# Fitting a nanobody to the sheet of elongation factor 1-beta

An exposed beta sheet poses an awkward chemical problem: oily side chains lie beside charged ones, and a binder has to cover the former without stranding the latter away from water. The site on this target, elongation factor 1-beta from a TACK group archaeon, was such a surface, made mostly of strands that mixed leucine, valine and phenylalanine with acidic residues and arginine.

The target sequence: MGAILVVYKVFPEDIVEDFEPLKAKIKAILPQASAIEGWGTEDVAFGLKALLVQIRFPEDKMGVVEEFEQALAKIQGVSQAEAFNIRRTSRD

The starting nanobody: EVQLVESGGGVVQPGGSLRLSCAASGFIFSSSGMSWVRQAPGKGPEWVSSISQGGGSTMYADSVKGRFTISRDNSKNTLYLQMNSLRPEDTALYYCAKDWLFPEYGERSSQGTLVTVSS

A model of the two together, with the target as the first chain:
Amino acid sequence: MGAILVVYKVFPEDIVEDFEPLKAKIKAILPQASAIEGWGTEDVAFGLKALLVQIRFPEDKMGVVEEFEQALAKIQGVSQAEAFNIRRTSRD
Amino acid sequence: EVQLVESGGGVVQPGGSLRLSCAASGFIFSSSGMSWVRQAPGKGPEWVSSISQGGGSTMYADSVKGRFTISRDNSKNTLYLQMNSLRPEDTALYYCAKDWLFPEYGERSSQGTLVTVSS
Repeated sequence: MGAILVVYKVFPEDIVEDFEPLKAKIKAILPQASAIEGWGTEDVAFGLKALLVQIRFPEDKMGVVEEFEQALAKIQGVSQAEAFNIRRTSRD
Repeated sequence: EVQLVESGGGVVQPGGSLRLSCAASGFIFSSSGMSWVRQAPGKGPEWVSSISQGGGSTMYADSVKGRFTISRDNSKNTLYLQMNSLRPEDTALYYCAKDWLFPEYGERSSQGTLVTVSS
């Protein structure tokens, strides 16, 4: 079984001291048969951090990645979101 | 020529702590992101944590978030993993990798260090 693994960098509109609300919003838009594998942060500028999320998407489902990316970009409080790295895998 | 040597593993009881080290040579350590990967008996490799070359970006698998802390000392060419609140399911062979994203899908080039958490 193959999967598509993507790490997204999510830039908030303002400095965020607690990412848990944003994480909850991202969890709410996760497509069917997809899983969040982990989270991280990146220091962007003085006081500003971006949220990193690694997601596993099913390889055999058309459009799930595009669907997620469109929804991610529309989350309130998100200035920008971009795929940082993408990998396909045959591992289960 | 890349060499990674892990140490610090052992046997601990649940709730215990261990600190793993990864000594690196054969490349410019400070210019490379790094990761920890683990492999439990009979299972495939599992990504645990990653850190950027300067240490400003860190990522953790959900299974270890809040319990494990990745760090690095570029002056000593050493990567660390502080593991707290250990659970039996953390039992695995732990190894470091030069690829800071998705390292569990590359070939392992090191022996690793064994962590056993048993009650």

Every structure and every effect on binding described here was computed, with nothing measured at the bench. A script chose the mutations, and each design was built on and compared with the best one so far, called the reference. The first reference was the starting nanobody, which had no reliably predicted position on the target. Numbering runs sequentially along each chain rather than by an antibody scheme, and residues belong to the nanobody unless marked as the target's.

Design 1. W100L, F102I and Y105Q were together predicted to be harmful. They removed aromatic rings from CDR3, the third binding loop, which may have cost useful hydrophobic surface. Neither version could be placed on the target with confidence, so no particular contact explained the result.

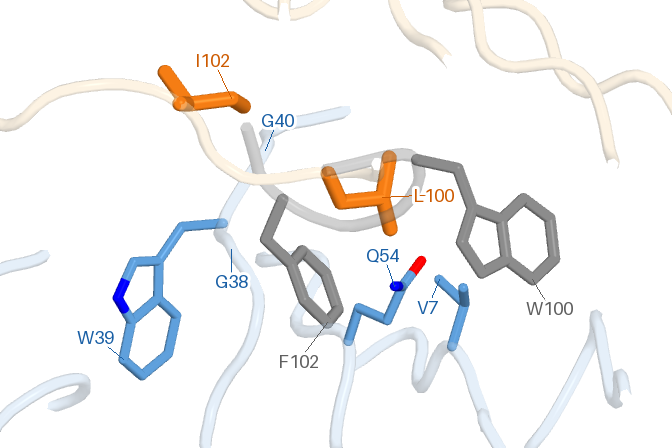
W100L and F102I near target V7, W39 and Q54, with the old binder laid onto the new pose, old side chains in gray, new ones in orange and target residues in blue. In every panel, a dashed line is a polar contact in that particular model; the discussion ignores those that don't recur across predictions.

Design 2. With S57T in the second binding loop, CDR2, and E104D and Y105E in CDR3, computed binding stayed about level. The mutations added a methyl group, shortened an acid and traded a ring for another acid. The binding mode remained uncertain, and none was kept.

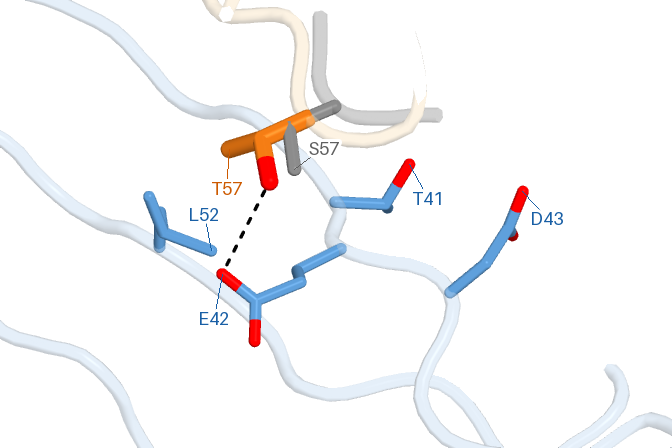
S57T beside target T41, E42, D43 and L52.

Design 3. S57Y alone had a negative predicted effect. It put a bulky phenol where CDR2 had carried a small hydroxyl side chain, but without a dependable model of either complex the cause stayed open.

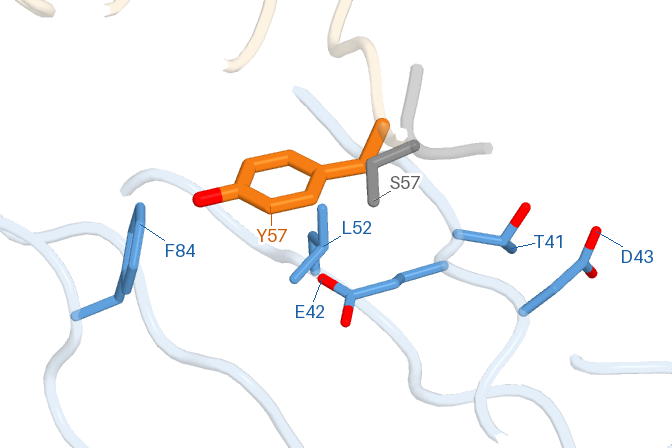
S57Y with target T41, E42, D43, L52 and F84.

Design 4. G56K made computed binding go up, and this design became the reference. The nanobody now had a credible placement, in which the backbone of K56 hydrogen-bonded to the backbone of target D43. Because that bond did not involve the lysine's charge, one plausible reading was that replacing a flexible glycine helped CDR2 settle alongside the target strand.

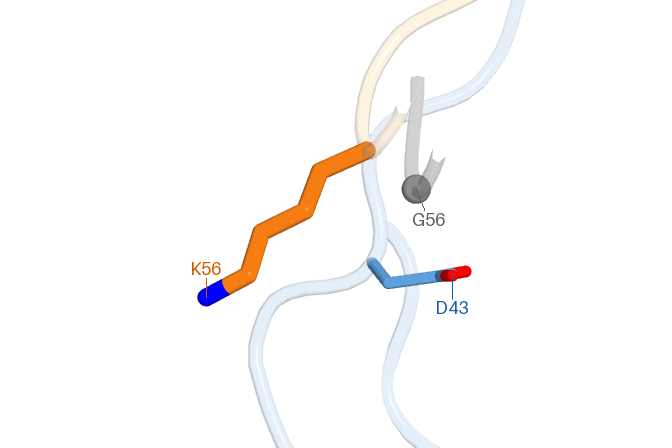
G56K next to target D43.

Design 5. M59I, in the strand leading out of CDR2, was predicted to be damaging. The methionine had rested against target V7, W39, G40, L52, V53 and Q54, and with isoleucine the placement became uncertain. In this background, a shorter, branched side chain may have fitted that patch less easily than flexible methionine.

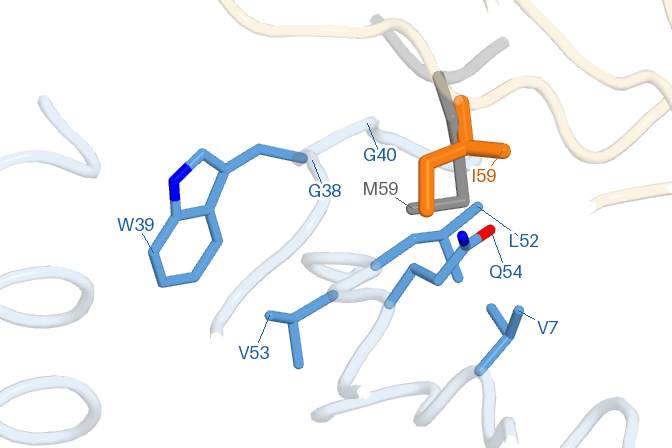
M59I among target V7, W39, G40, L52, V53 and Q54.

Design 6. L101F in CDR3 was predicted to be tolerated, with no real gain, and was not carried forward. Leucine had touched target F84 and N85, whereas phenylalanine reached target L5, V7, Q54, N85 and R87 and made a backbone hydrogen bond to the last. Nearby, D99 gained a salt bridge with target R87, F102 stopped packing against that arginine, and M59 exchanged target V7 for target G38. The gains and losses may have offset each other.

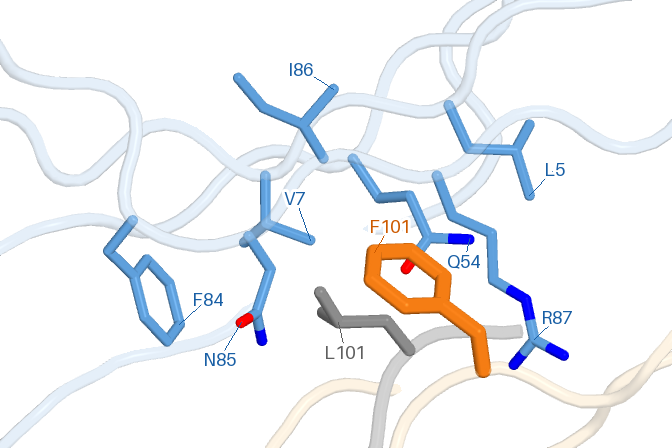
L101F facing target L5, V7, Q54, F84, N85 and R87.

Design 7. S57H, T58H and Y105T sent computed binding sharply down. In the reference, S57 had hydrogen-bonded to and leaned against target E42, T58 had paired its backbone with that of target T41, and Y105 had rested on target T89. The variant could not be positioned reliably, and the loss could not be assigned to any single mutation.

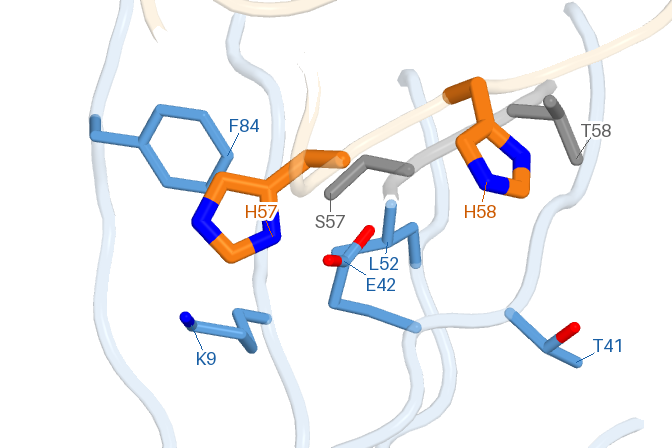
S57H and T58H near target K9, T41, E42, L52 and F84.

Design 8. The predicted effect of M59Q was strongly negative, and no convincing binding mode remained. Glutamine resembles methionine in length and flexibility but ends in a polar amide. Burying that group by target V7, L52 and V53 probably meant shedding water without finding suitable hydrogen-bond partners.

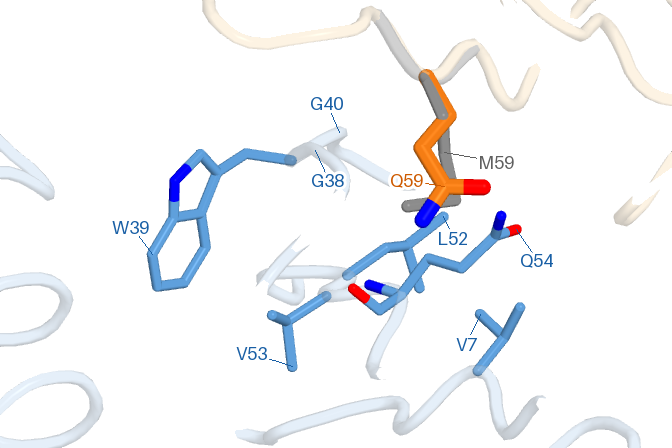
M59Q, laid onto the earlier design's pose, with target V7, W39, L52, V53 and Q54.

Design 9. L101R was predicted to be harmful. Leucine's packing against target F84 and N85 gave way to an uncertain placement. A positive charge may have been unwelcome so near the target's hydrophobic side chains and its own R87.

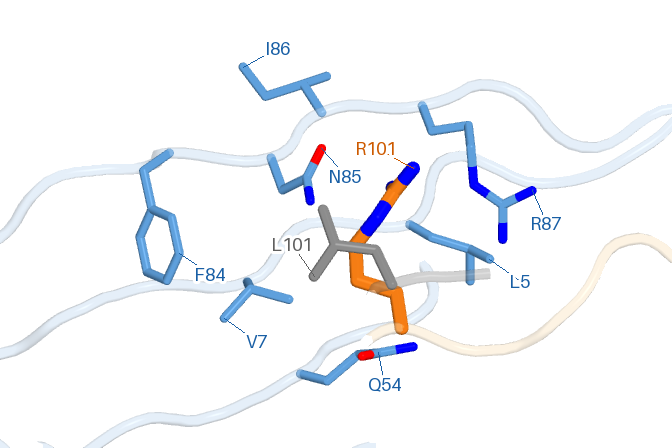
L101R with target L5, V7, F84, N85 and R87.

Design 10. T58I was predicted to be harmless but no better, so the reference stood. The hydrogen bond to target T41 survived, as made sense for a bond between backbones, and F102 picked up a contact with target V6. The threonine hydroxyl appeared to be dispensable.

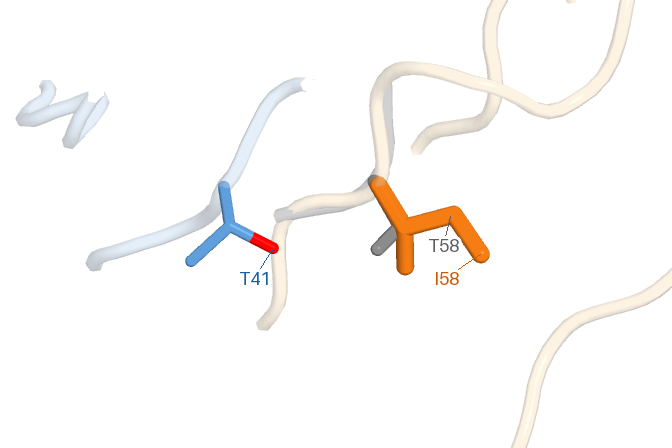
T58I alongside target T41.

Design 11. With M59L, L101M and E104A, computed binding went down. The first two reshaped side chains that had packed on the target sheet. The third removed an acid that had sat near the like-charged target E37, at a position with a backbone hydrogen bond to target R91. Any relief from repulsion was apparently outweighed, though the model was too uncertain to show how.

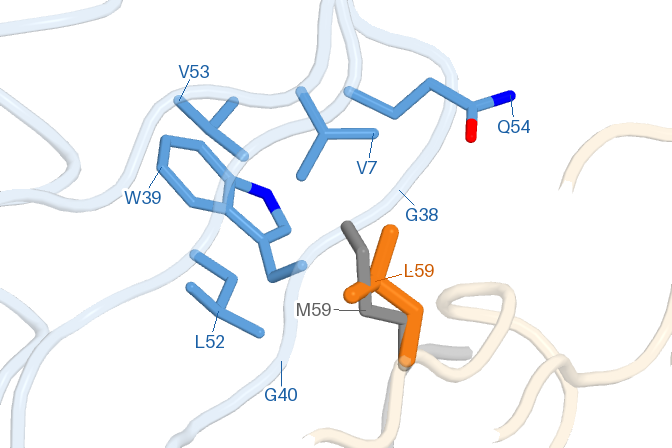
M59L amid target V7, W39, G40, L52, V53 and Q54.

Design 12. S57Y, tried again with K56 present, was predicted to be severely damaging. Serine had nestled against target E42 and hydrogen-bonded to it, while the tyrosine variant had no trustworthy placement. Tyrosine also carries a hydroxyl, but holds it at the far end of a ring that probably did not fit.

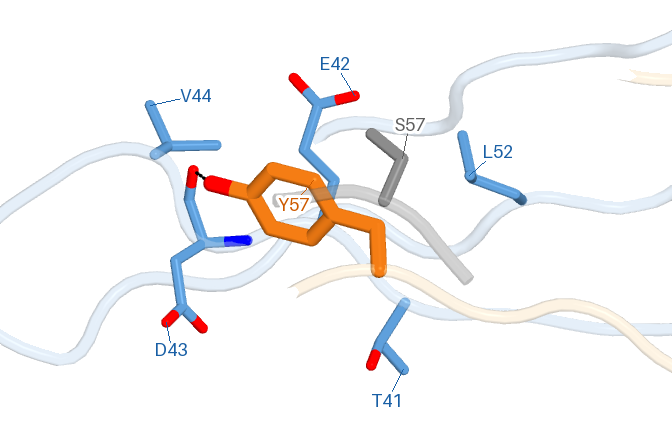
S57Y beside target T41, E42, D43, V44 and L52.

Design 13. L101E had a negative predicted effect and left the complex poorly defined. Both charges had now fared worse than leucine at this spot by target F84 and N85. That suggested a need for nonpolar surface rather than for a charge of either sign.

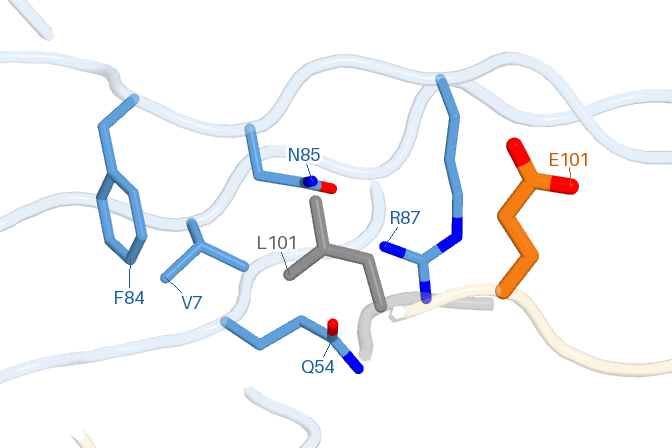
L101E near target V7, Q54, F84, N85 and R87.

Design 14. S57H on its own drove computed binding far down, with no reliable placement left. This mutation was therefore enough to produce a large loss like that of design 7. As with tyrosine, a ring seemed too bulky to reproduce serine's close approach to target E42.

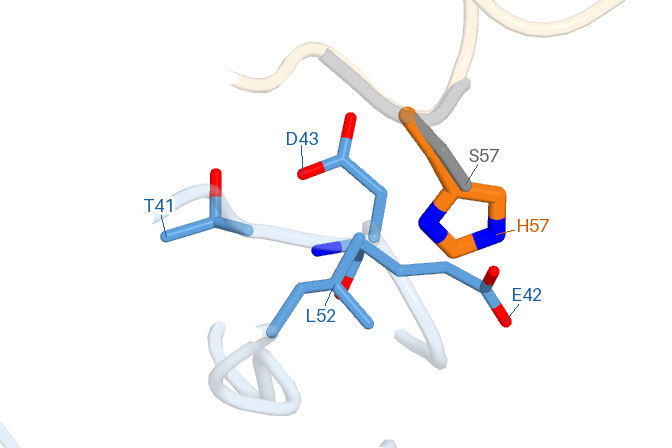
S57H, laid onto the earlier design's pose, with target T41, E42, D43 and L52.

Design 15. D99Y, at the start of CDR3, was predicted to be harmful. Aspartate had only grazed target R87, so its direct contacts did little to explain why the placement became doubtful. Its charge or small size may have supported the loop's shape.

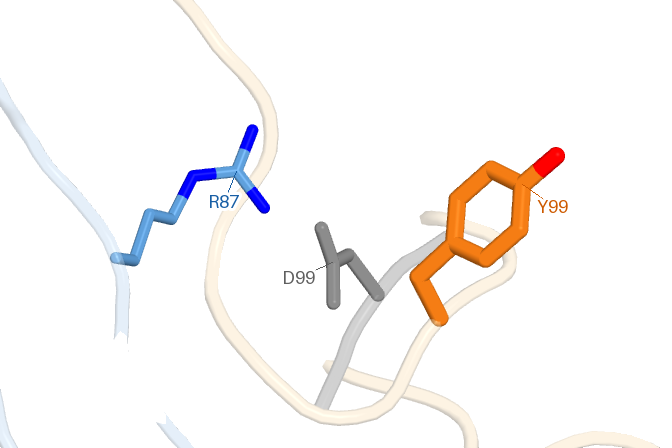
D99Y next to target R87.

Design 16. T58R, L101F and E104D were jointly predicted to be advantageous, and all three joined K56 in the new reference. R58 kept the backbone bond to target T41 and added a salt bridge with target D43. F101 again spread over target L5, V7, Q54, N85 and R87, with a backbone hydrogen bond to that arginine. D104 escaped the like charge of target E37, gave up the bond to target R91 and only brushed target R87, T89 and S90. Among the neighbours, W100 gained target V7 as M59 lost it, and F102 traded packing on target R87 for a backbone hydrogen bond. L101F alone had been neutral, so the gain presumably needed at least one of its companions.

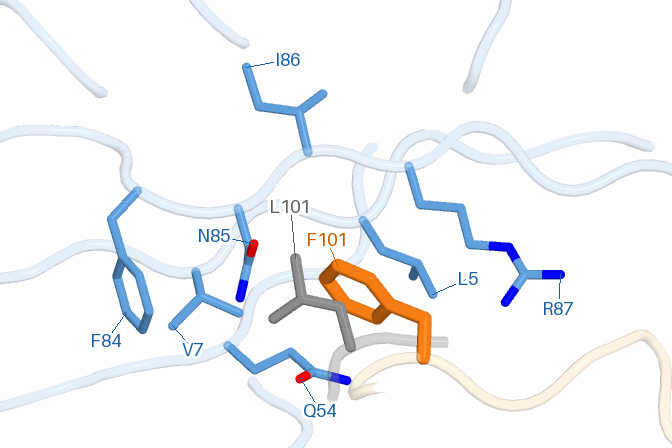
L101F with target L5, V7, Q54, N85, I86 and R87.

Design 17. R58S made computed binding go down, so arginine stayed. Serine preserved the backbone bond to target T41 but lost the salt bridge with target D43. This isolated the side chain's role and suggested that the charge pair had contributed to the previous gain.

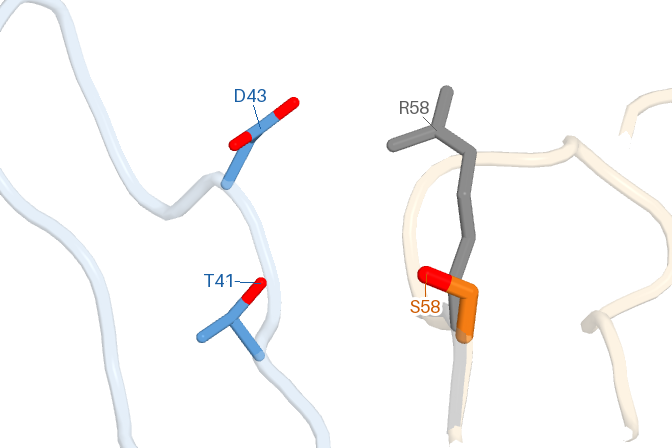
R58S opposite target T41 and D43.

Design 18. M59I, now in the company of R58, F101 and D104, was predicted to be helpful and was carried forward. Isoleucine met the same target residues as methionine had: G38, W39, G40, L52, V53 and Q54. The new contacts came elsewhere, as framework residue W47 settled against target E37 and Q54, and S57 recovered packing on target E42 that it had lost in design 16. The same mutation had been unfavorable in design 5. Perhaps a compact side chain let the surfaces close up once W100 and F101 covered target V7.

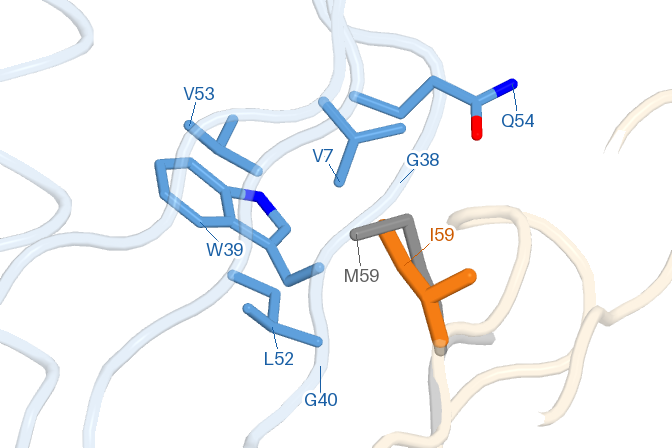
M59I against target G38, W39, G40, L52, V53 and Q54.

Design 19. F102L left computed binding essentially unchanged and was not adopted. The backbone hydrogen bond to target R87 persisted, while the ring's contact with target R91 disappeared, as did that between W47 and target Q54. The backbone seemed to matter more here than the aromatic ring.

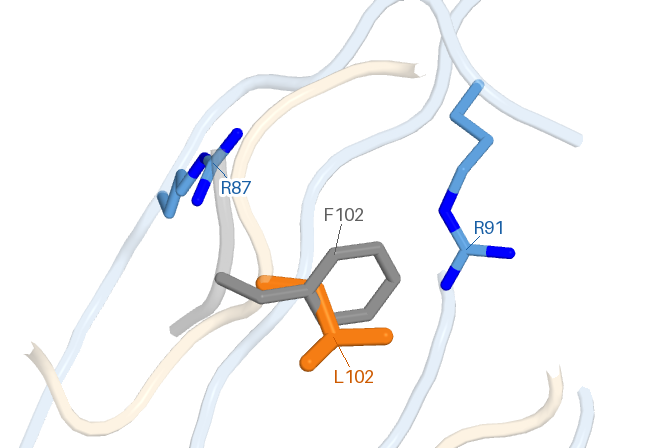
F102L near target R87 and R91.

The best overall was design 18, carrying G56K, T58R, M59I, L101F and E104D. Its computed binding was far better than that of the starting nanobody, although its interface was predicted with only moderate confidence.

The final sequence: EVQLVESGGGVVQPGGSLRLSCAASGFIFSSSGMSWVRQAPGKGPEWVSSISQGGKSRIYADSVKGRFTISRDNSKNTLYLQMNSLRPEDTALYYCAKDWFFPDYGERSSQGTLVTVSS

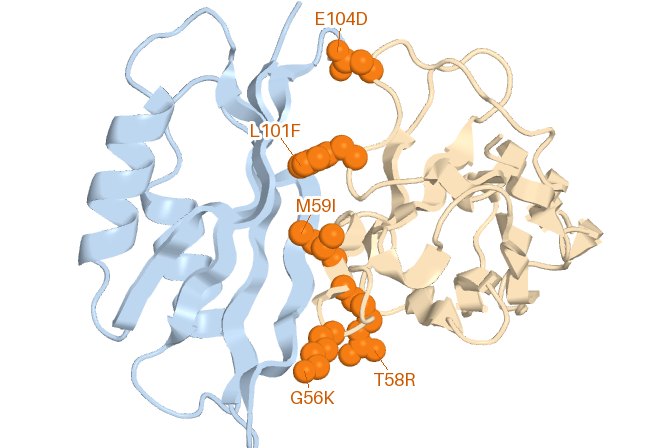
The whole final complex, with the target in pale blue, the nanobody in pale orange and the side chains that differ from the start as orange spheres.

The predictions favored a binder that laid its backbone along the target strand, with K56, R58, Y60 and D62 bonding to the backbones of target D43, T41, W39 and E37, respectively. Along that stretch they preferred lysine over glycine at 56, a small hydroxyl side chain at 57 for target E42, and arginine at 58 to pair with target D43. Position 59 called for a hydrophobic residue, with the choice between methionine and isoleucine depending on its neighbours, and W47 added packing nearby.

In CDR3, the predictions favored nonpolar cover for the sheet, with W100 on target V7 and F84 and hydrogen-bonded to target Q54, and F101 reaching target L5, V7 and R87. Residues 101 to 104 secured the loop through hydrogen bonds to target R87, T89 and R91, mostly involving backbone, and either phenylalanine or leucine served at 102. The changes to avoid, by these predictions, were rings at 57, a polar amide at 59, either charge at 101, tyrosine at 99 and giving up the salt bridge at 58.